A tyrosine on a helix of the target lay at the heart of this binding site, with all the nanobody's binding loops gathered against it. The target was 2-amino-4-hydroxy-6-hydroxymethyldihydropteridine pyrophosphokinase, a folate-pathway enzyme, from Verrucomicrobiae. Every structure and outcome here was computed, and none was measured.

Target sequence: MPKIGLSLGSNLGDRLANLSIAVRRLEPVRSSEHFLVSSVYETDPVGCPPGSPSFYNATIEIETELTPLALLEETQRLEIQMGREEDHEKNAPRPIDIDLLYYGDLVVESPDLALPHPRMYQREFVLRPLREIRPDLVSEELLSSVSNQEEKVAPIEGRINVPDPV

Starting nanobody: QVQLQESGGGVVGPGGSLRLACAFSGRTATVYFMAWFRQTPGEERDFVAAIFLPFGSTSYGDFVEGRFTITRDNAKNTVNLQMNFLKPEDTADYYCAAKTVNGDPDEYDYWGQGTQVTVSS

The two are predicted to dock like this:
């Protein structure tokens, strides 16, 4: 079964709870007990208006039997569902971002899906959590090259609540 | 700064094989993606093959039809293109290109000077 990487982000509401809810709702997607989860990191919004909330970011790795497109559709469905639950009245901002980073060793380049994620290697908020769970995919030298003094990426004390095995 | 140098081009008969190499040097830790392109005079560059270095994930242009294989040699900072069952239409200049973490992810930051492959009857 392919191992797939996901990046989770939230800058709205209870950010840690949003990450934990997203992981819980991804449980039906998992096809095995394989589960890696990083620490949660707080990242400063660079170039944002004053008062913009910082992000909480984490990465996870799971196994799935879903195809890459079916996986994308499910993550998009979860993003929308959590947004509507947070604000029922209209096109609310989504409290969660769920990005597909990789799907085994597959390369996909289509209008709807690109894997590995084309921007992941420019994003310290992806790479630093990812190195915790997959140091083979992110060398220290590569991470040092991406690090930007203007973009703070630091672990927090809170952790994502890991769901019980099915 | 990254430098790319291709090698392994030459002349071969139809159905023959060649192995191209792209050595990269300089700030090699910043390189996460390598690709091969080819170009015939008066035409645009065609995508041949690519590799995401951390994953080893590969992709190929449709015209390759399983004949070419891209691989990496981490010890030598080299990416190779094994080309089998070569056809006259594979005659072109072959270029390697690299993406780095500091560049635009939609563009290749560095290009080699090219190596000529000629498939002659």
């Amino acid at each position: 079964m392919p191992k797939i990487g996901l990046s989770l982000g939230s800058n709205l509401g209870d950010r840690l709870a949003n990450l934990s809810i997203a992981v819980r709702r991804l449980e039906p997607v998992r096809s095995s007990e394989h589960f890696l989860v990083s620490s949660v990191y707080e990242t400063d919004p660079v170039g944002c208006p004053p008062g913009s909330p910082s992000f909480y970011n984490a990465t996870i790795e799971i196994e799935t039997e879903l195809t890459p497109l079916a996986l994308l559709e499910e993550t998009q469905r979860l993003e929308i569902q959590m947004g509507r639950e947070e604000d029922h009245e209209k096109n609310a901002p989504r409290p969660i971002d769920i990005d597909l980073l990789y799907y085994g060793d597959l390369v996909v380049e289509s209008p709807d899906l690109a894997l590995p994620h084309p921007r992941m290697y420019q994003r310290e908020f992806v790479l630093r959590p990812l190195r915790e769970i997959r140091p083979d995919l992110v060398s220290e030298e590569l991470l040092s090259s991406v690090s930007n003094q203007e973009e703070k990426v630091a672990p927090i004390e809170g952790r994502i609540n890991v769901p019980d095995p099915v | 700064q990254v430098q790319l140098q291709e090698s392994g081009g030459g002349v071969v008969g139809p159905g023959g094989s060649l192995r191209l190499a792209c050595a990269f040097s300089g700030r090699t830790a910043t390189v996460y993606f390598m690709a091969w392109f080819r170009q015939t005079p008066g035409e645009e560059r065609d995508f041949v093959a690519a590799i995401f270095l951390p994953f080893g994930s590969t992709s190929y242009g449709d015209f390759v039809e399983g004949r070419f294989t891209i691989t990496r040699d981490n010890a030598k900072n080299t990416v190779n293109l094994q080309m089998n069952f070569l056809k006259p239409e594979d005659t072109a200049d072959y270029y390697c290109a690299a993406k780095t973490v500091n560049g635009d992810p939609d563009e290749y930051d560095y290009w080699g000077q090219g190596t000529q492959v000629t498939v002659s009857s």

Residues are numbered sequentially along each chain, without an antibody numbering scheme. Each round altered the incumbent, meaning the best design so far.

Round 1 changed binder alanine 29 to methionine and aspartate 106 to tyrosine. Due to these replacements, the predicted interaction was severely undermined. Ala29 in CDR1 had rested against target Glu141, while Asp106 in CDR3 had formed a salt bridge with target Arg119. The variant could not be placed reliably. Crowding at 29 or the lost charge at 106 might have been responsible, but the pairing left the cause open.

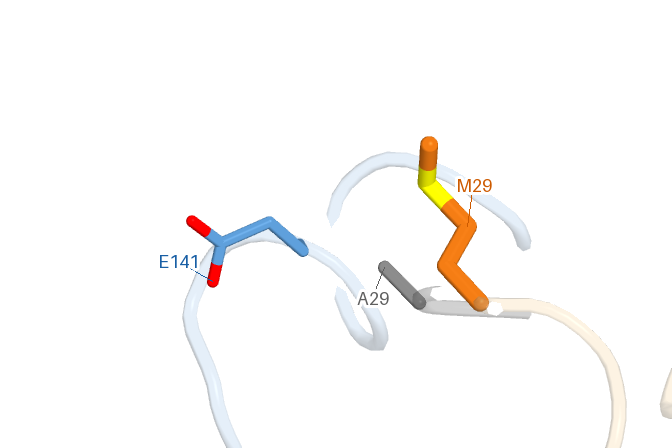
Alanine 29 to methionine beside target Glu141, with the old side chain gray, the new one orange and the target blue. Dashes in these pictures mark polar contacts in a single prediction; the text follows the consensus of the predictions, so the two can differ.

Round 2 changed phenylalanine 52 to tyrosine in CDR2. With this replacement, the binder's modelled hold loosened greatly. Phe52 had leaned on target Pro116, and no dependable arrangement emerged for the variant. Tyrosine adds only a hydroxyl, so the ring's tip probably lacked either room or a hydrogen-bonding partner.

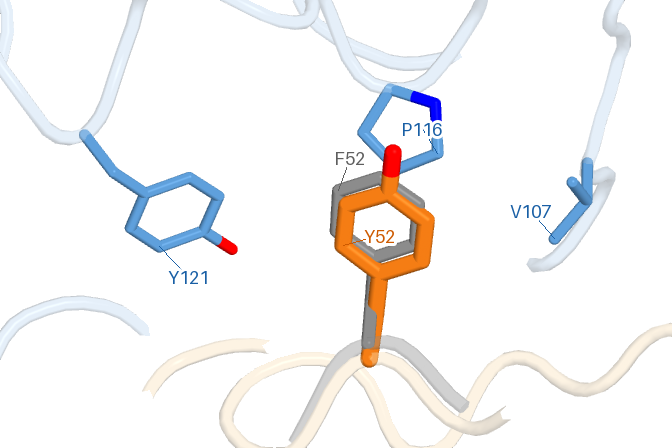
Phenylalanine 52 to tyrosine, with target Val107, Pro116 and Tyr121.

Round 3 combined serine 59 to asparagine with valine 101 to leucine. By the model's reckoning, this variant was a far weaker binder than the incumbent. Ser59 in CDR2 had touched target Val107, and Val101 in CDR3 had nestled among target Tyr121, Leu142, Ser145 and Val146. Either larger side chain could have spoiled a close fit, though the complex was too uncertain to show which.

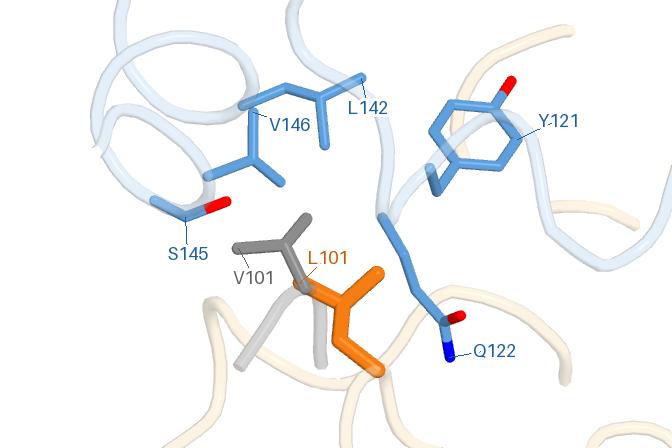
Valine 101 to leucine among target Tyr121, Leu142, Ser145 and Val146.

Round 4 took phenylalanine 55 to aspartate in CDR2; predicted affinity fell sharply. The ring had lain against target Tyr102, Pro116, Met120, Tyr121 and Leu137, a largely hydrophobic patch. Burying a carboxylate there would strip away its water without supplying an opposite charge, a likely reason the variant found no convincing position.

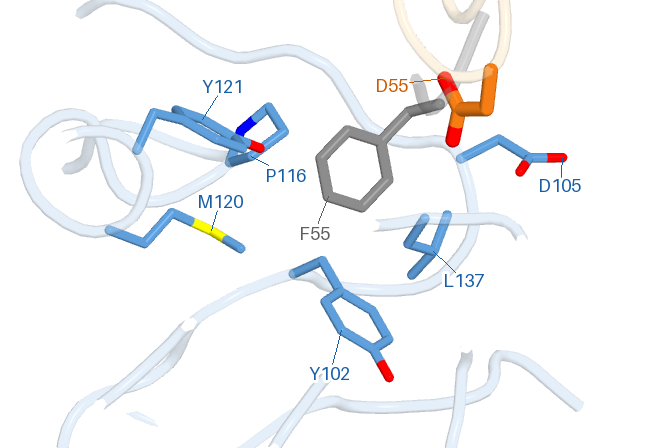
Phenylalanine 55 to aspartate, with target Tyr102, Pro116, Met120, Tyr121 and Leu137.

Round 5 changed tyrosine 32 to serine in CDR1. Due to this replacement, the computed interaction was badly weakened. Tyr32 had pressed against target Tyr121 and hydrogen-bonded to target Gln122. The variant's placement was unresolved, but serine has no ring for packing, and its hydroxyl probably could not reach the same partner.

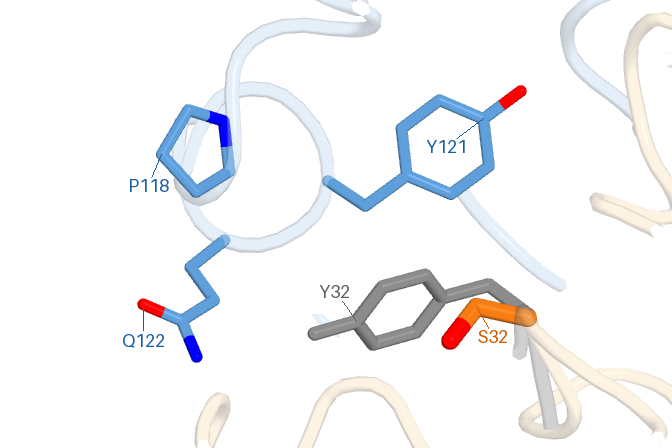
Tyrosine 32 to serine near target Pro118, Tyr121 and Gln122.

In round 6, with proline 54 to lysine in CDR2, the predicted grip slackened drastically. Pro54 had sat against target Tyr121 and Leu137, and the variant yielded no trustworthy complex. A positive charge may have been poorly accommodated beside those largely nonpolar side chains.

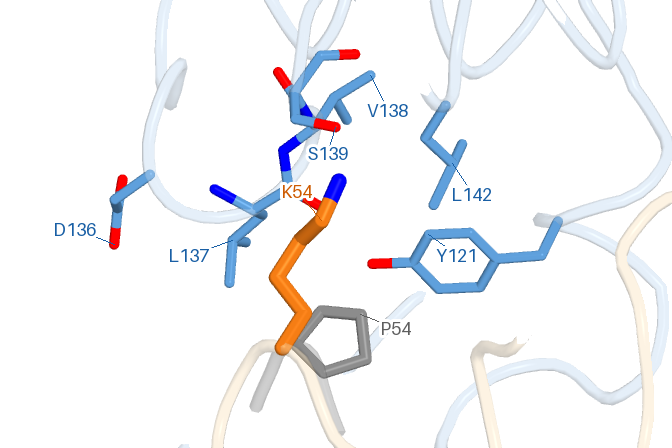
Proline 54 to lysine, laid onto the earlier design's pose, near target Tyr121, Asp136 and Leu137.

Round 7 paired tyrosine 32 to phenylalanine with proline 54 to isoleucine. The model judged this a much weaker binder and could not settle its position. Both original residues had contacted target Tyr121. Phenylalanine lacks the hydroxyl for bonding to target Gln122, while isoleucine adds branched bulk near target Leu137, and either could have mattered.

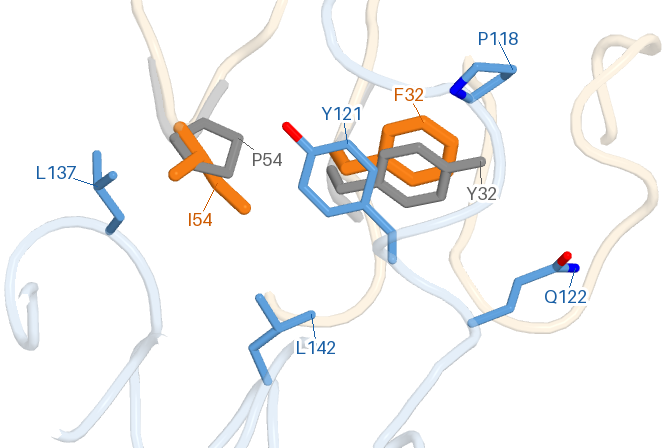
Proline 54 to isoleucine and tyrosine 32 to phenylalanine, with target Tyr121, Gln122 and Leu137.

Round 8 took binder tyrosine 32 to histidine; expected affinity dropped far below the incumbent's. No reliable contacts could be assigned. Histidine is aromatic and can hydrogen-bond, but it may have been too short to cover target Tyr121 while also reaching Gln122.

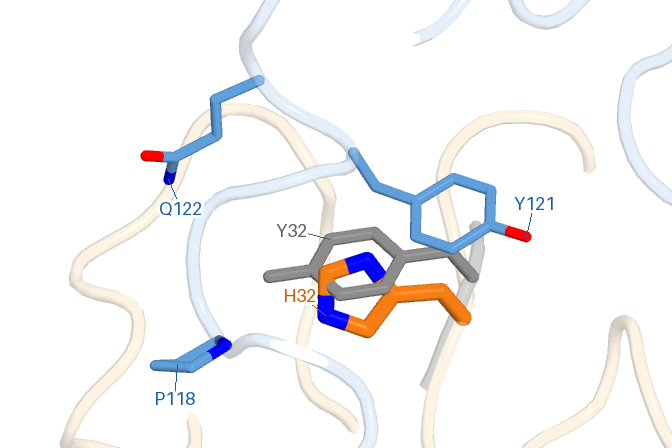
Tyrosine 32 to histidine near target Pro118, Tyr121 and Gln122.

Round 9 changed threonine 30 to glutamate in CDR1. Due to this replacement, the modelled interaction was heavily undermined, leaving no credible bound arrangement. Thr30 had only grazed target Ser145, so its contacts did not explain such a large loss. The starting design remained the incumbent.

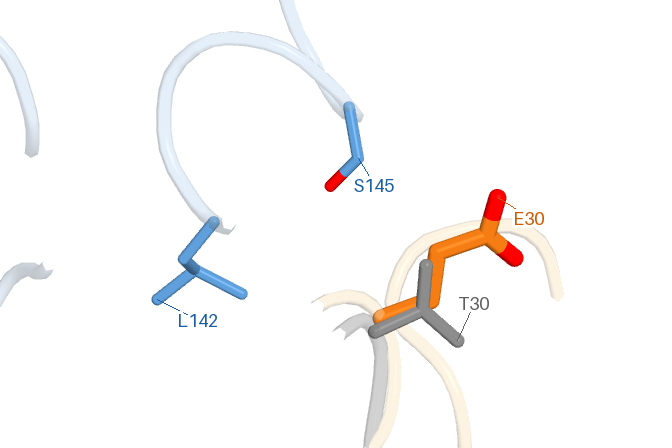
Threonine 30 to glutamate beside target Leu142 and Ser145.

In round 10, with phenylalanine 55 to leucine, the binder's predicted hold tightened greatly. Leu55 kept contact with target Tyr102 and Leu137 but gave up Pro116, Met120 and Tyr121. Meanwhile, binder Thr100 in CDR3 gained a backbone hydrogen bond to target Gln122. Unlike aspartate, leucine preserved the hydrophobic character, and its smaller size may have let the whole nanobody seat better. This variant became the incumbent.

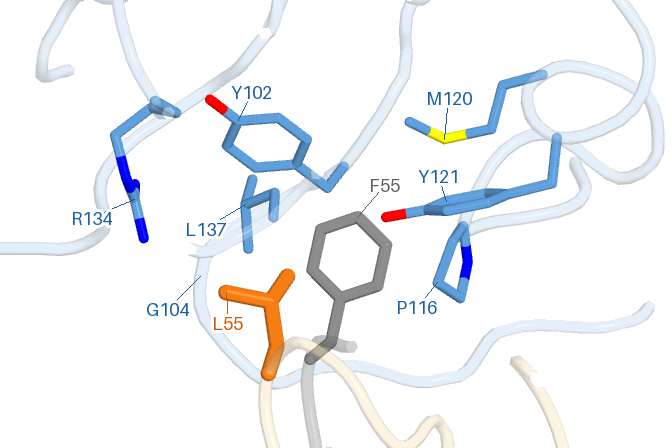
Phenylalanine 55 to leucine, with target Tyr102, Pro116, Met120, Tyr121 and Leu137.

Round 11 changed proline 54 to glutamine. By the model's reckoning, this was a stronger binder than the incumbent. Gln54 retained the packing against target Tyr121 and Leu137. Binder Leu55 and Ser57 gained contact with target Pro116, while binder Phe52 lost a contact it had by then with target Tyr121. Releasing proline's backbone constraint may have let CDR2 adjust without introducing lysine's charge, although lysine and isoleucine had been tried only alongside Phe55. Gln54 was carried forward with Leu55.

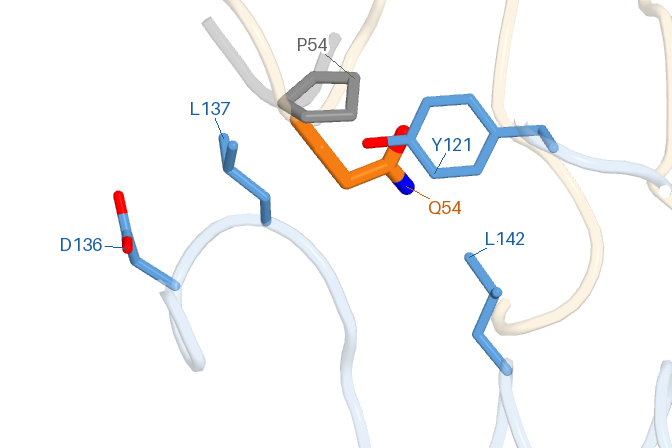
Proline 54 to glutamine near target Tyr121, Asp136, Leu137 and Leu142.

Round 12 brought serine 57 to asparagine and valine 101 to leucine into the binder; computed affinity decreased steeply. Ser57 in CDR2 had hydrogen-bonded to the backbone of target Asp105 and touched both that residue and Pro116. Val101 had still occupied its niche beside target Tyr121 and Leu142. The variant had no well-defined position and was dropped. Leu101 also featured in round 3, which cast suspicion on it, but it was never tested alone.

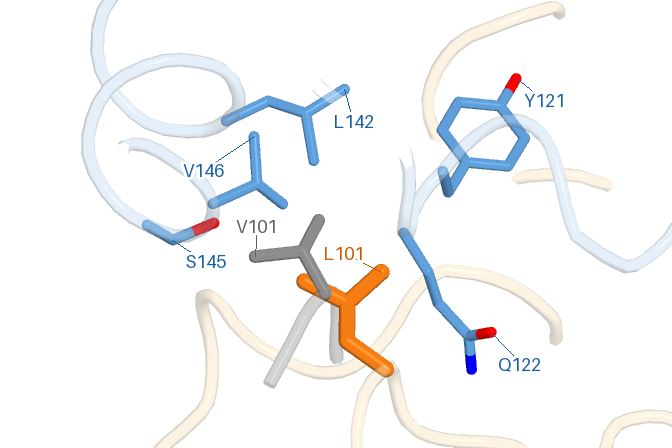
Valine 101 to leucine, with target Tyr121, Gln122, Leu142, Ser145 and Val146.

Round 13 changed binder glutamine 54 to tyrosine. The replacement left the predicted interaction essentially undisturbed. Tyr54 kept target Tyr121 and Leu137, reached Leu142 and hydrogen-bonded to Ser139, while binder Leu55 picked up target Tyr121. The added contacts brought no clear benefit, perhaps because accommodating the ring and desolvating its hydroxyl offset them. Gln54 stayed.

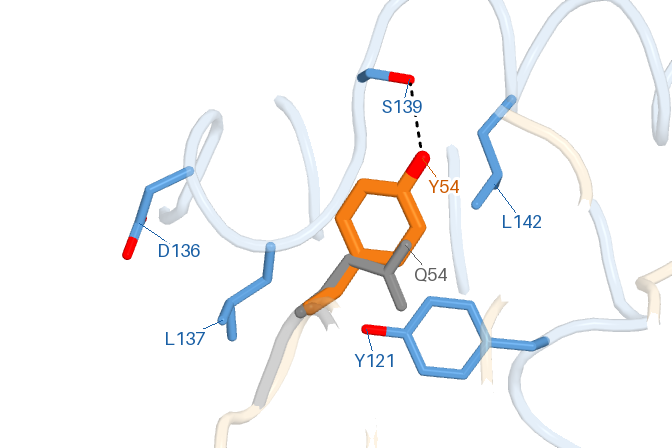
Glutamine 54 to tyrosine among target Tyr121, Leu137, Ser139 and Leu142.

In round 14, with serine 57 to glycine and threonine 58 to alanine in CDR2, the modelled hold tightened. Position 57 gave up its hydrogen bond and packing, and both new residues merely brushed target Asp105 and Val107, as Thr58 had. Elsewhere, binder Phe33 came to rest on target Val107 and Pro116, and binder Phe52 regained target Tyr121, although Leu55 lost target Tyr102 and Pro116. Trimming the loop plausibly let the aromatic rings approach more closely. Neither replacement could be credited alone, and both entered the incumbent.

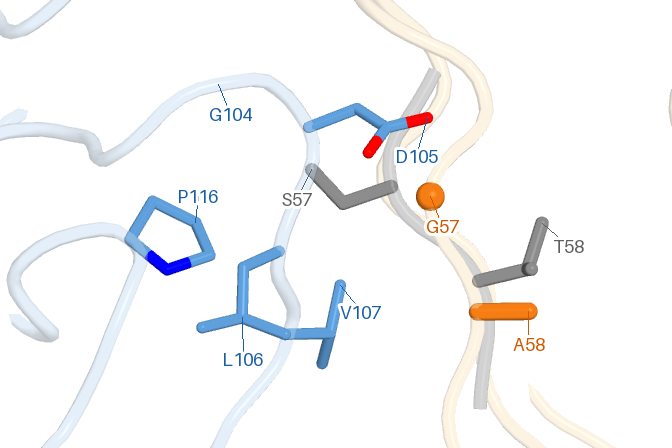
Serine 57 to glycine and threonine 58 to alanine, beside target Asp105, Val107 and Pro116.

Round 15 combined leucine 55 to isoleucine with aspartate 106 to asparagine. The model rated this a weaker binder than the incumbent. Binder residue 55 kept target Asp105 but exchanged Leu137 for Pro116. Binder Phe52 gained target Val107, yet Phe33 lost target Val107 and Pro116, and Thr100 lost its bond to target Gln122. Binder Asp106 no longer had a stable partner on the target, and Asn106 found none. Isoleucine's branching near the backbone was therefore the likelier cause, though an effect of the lost charge could not be excluded. Neither replacement was kept.

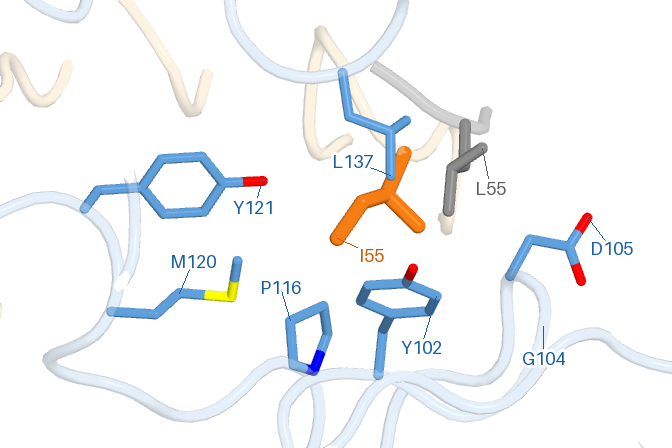
Leucine 55 to isoleucine, with target Tyr102, Asp105, Pro116 and Leu137.

The best design came from round 14 and was predicted to bind far better than the start, with a confidently modelled interface. It carried proline 54 to glutamine, phenylalanine 55 to leucine, serine 57 to glycine and threonine 58 to alanine, all in CDR2.

Final nanobody: QVQLQESGGGVVGPGGSLRLACAFSGRTATVYFMAWFRQTPGEERDFVAAIFLQLGGASYGDFVEGRFTITRDNAKNTVNLQMNFLKPEDTADYYCAAKTVNGDPDEYDYWGQGTQVTVSS

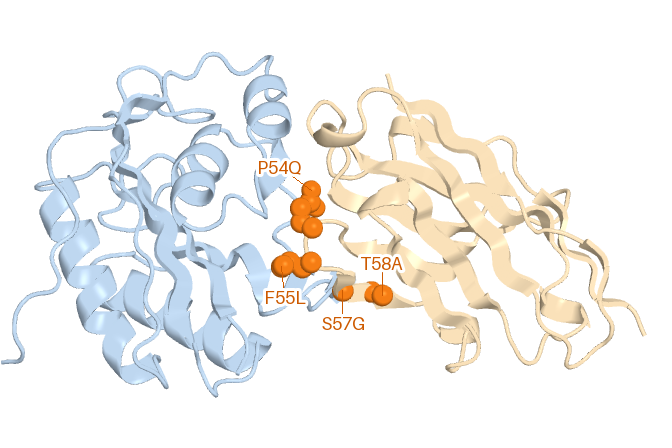
The whole final complex, with the target pale blue, the binder pale orange and side chains that differ from the start as orange spheres.

The predictions favored a binder that surrounded target Tyr121 with Tyr32, Phe52, Gln54 and Val101. Position 32 appeared to need tyrosine's ring and its reach to target Gln122, and position 52 a ring without a hydroxyl. Compact valine remained the safer choice at 101. Around this core, binder Phe33 covered target Val107 and Pro116, Thr100 and Pro105 engaged target Gln122, and Arg27 and Asn102 hydrogen-bonded to target Ser145.

In CDR2, the predictions preferred uncharged glutamine or tyrosine at 54, medium-sized hydrophobic leucine at 55 against target Leu137, and the small glycine and alanine pair at 57 and 58. They disfavored the charged residues tried at 30, 54 and 55, shorter side chains at 32 and, less certainly, isoleucine at 55 and leucine at 101. Overall, they favored preserving the CDR1 and CDR3 contacts while reducing bulk along CDR2.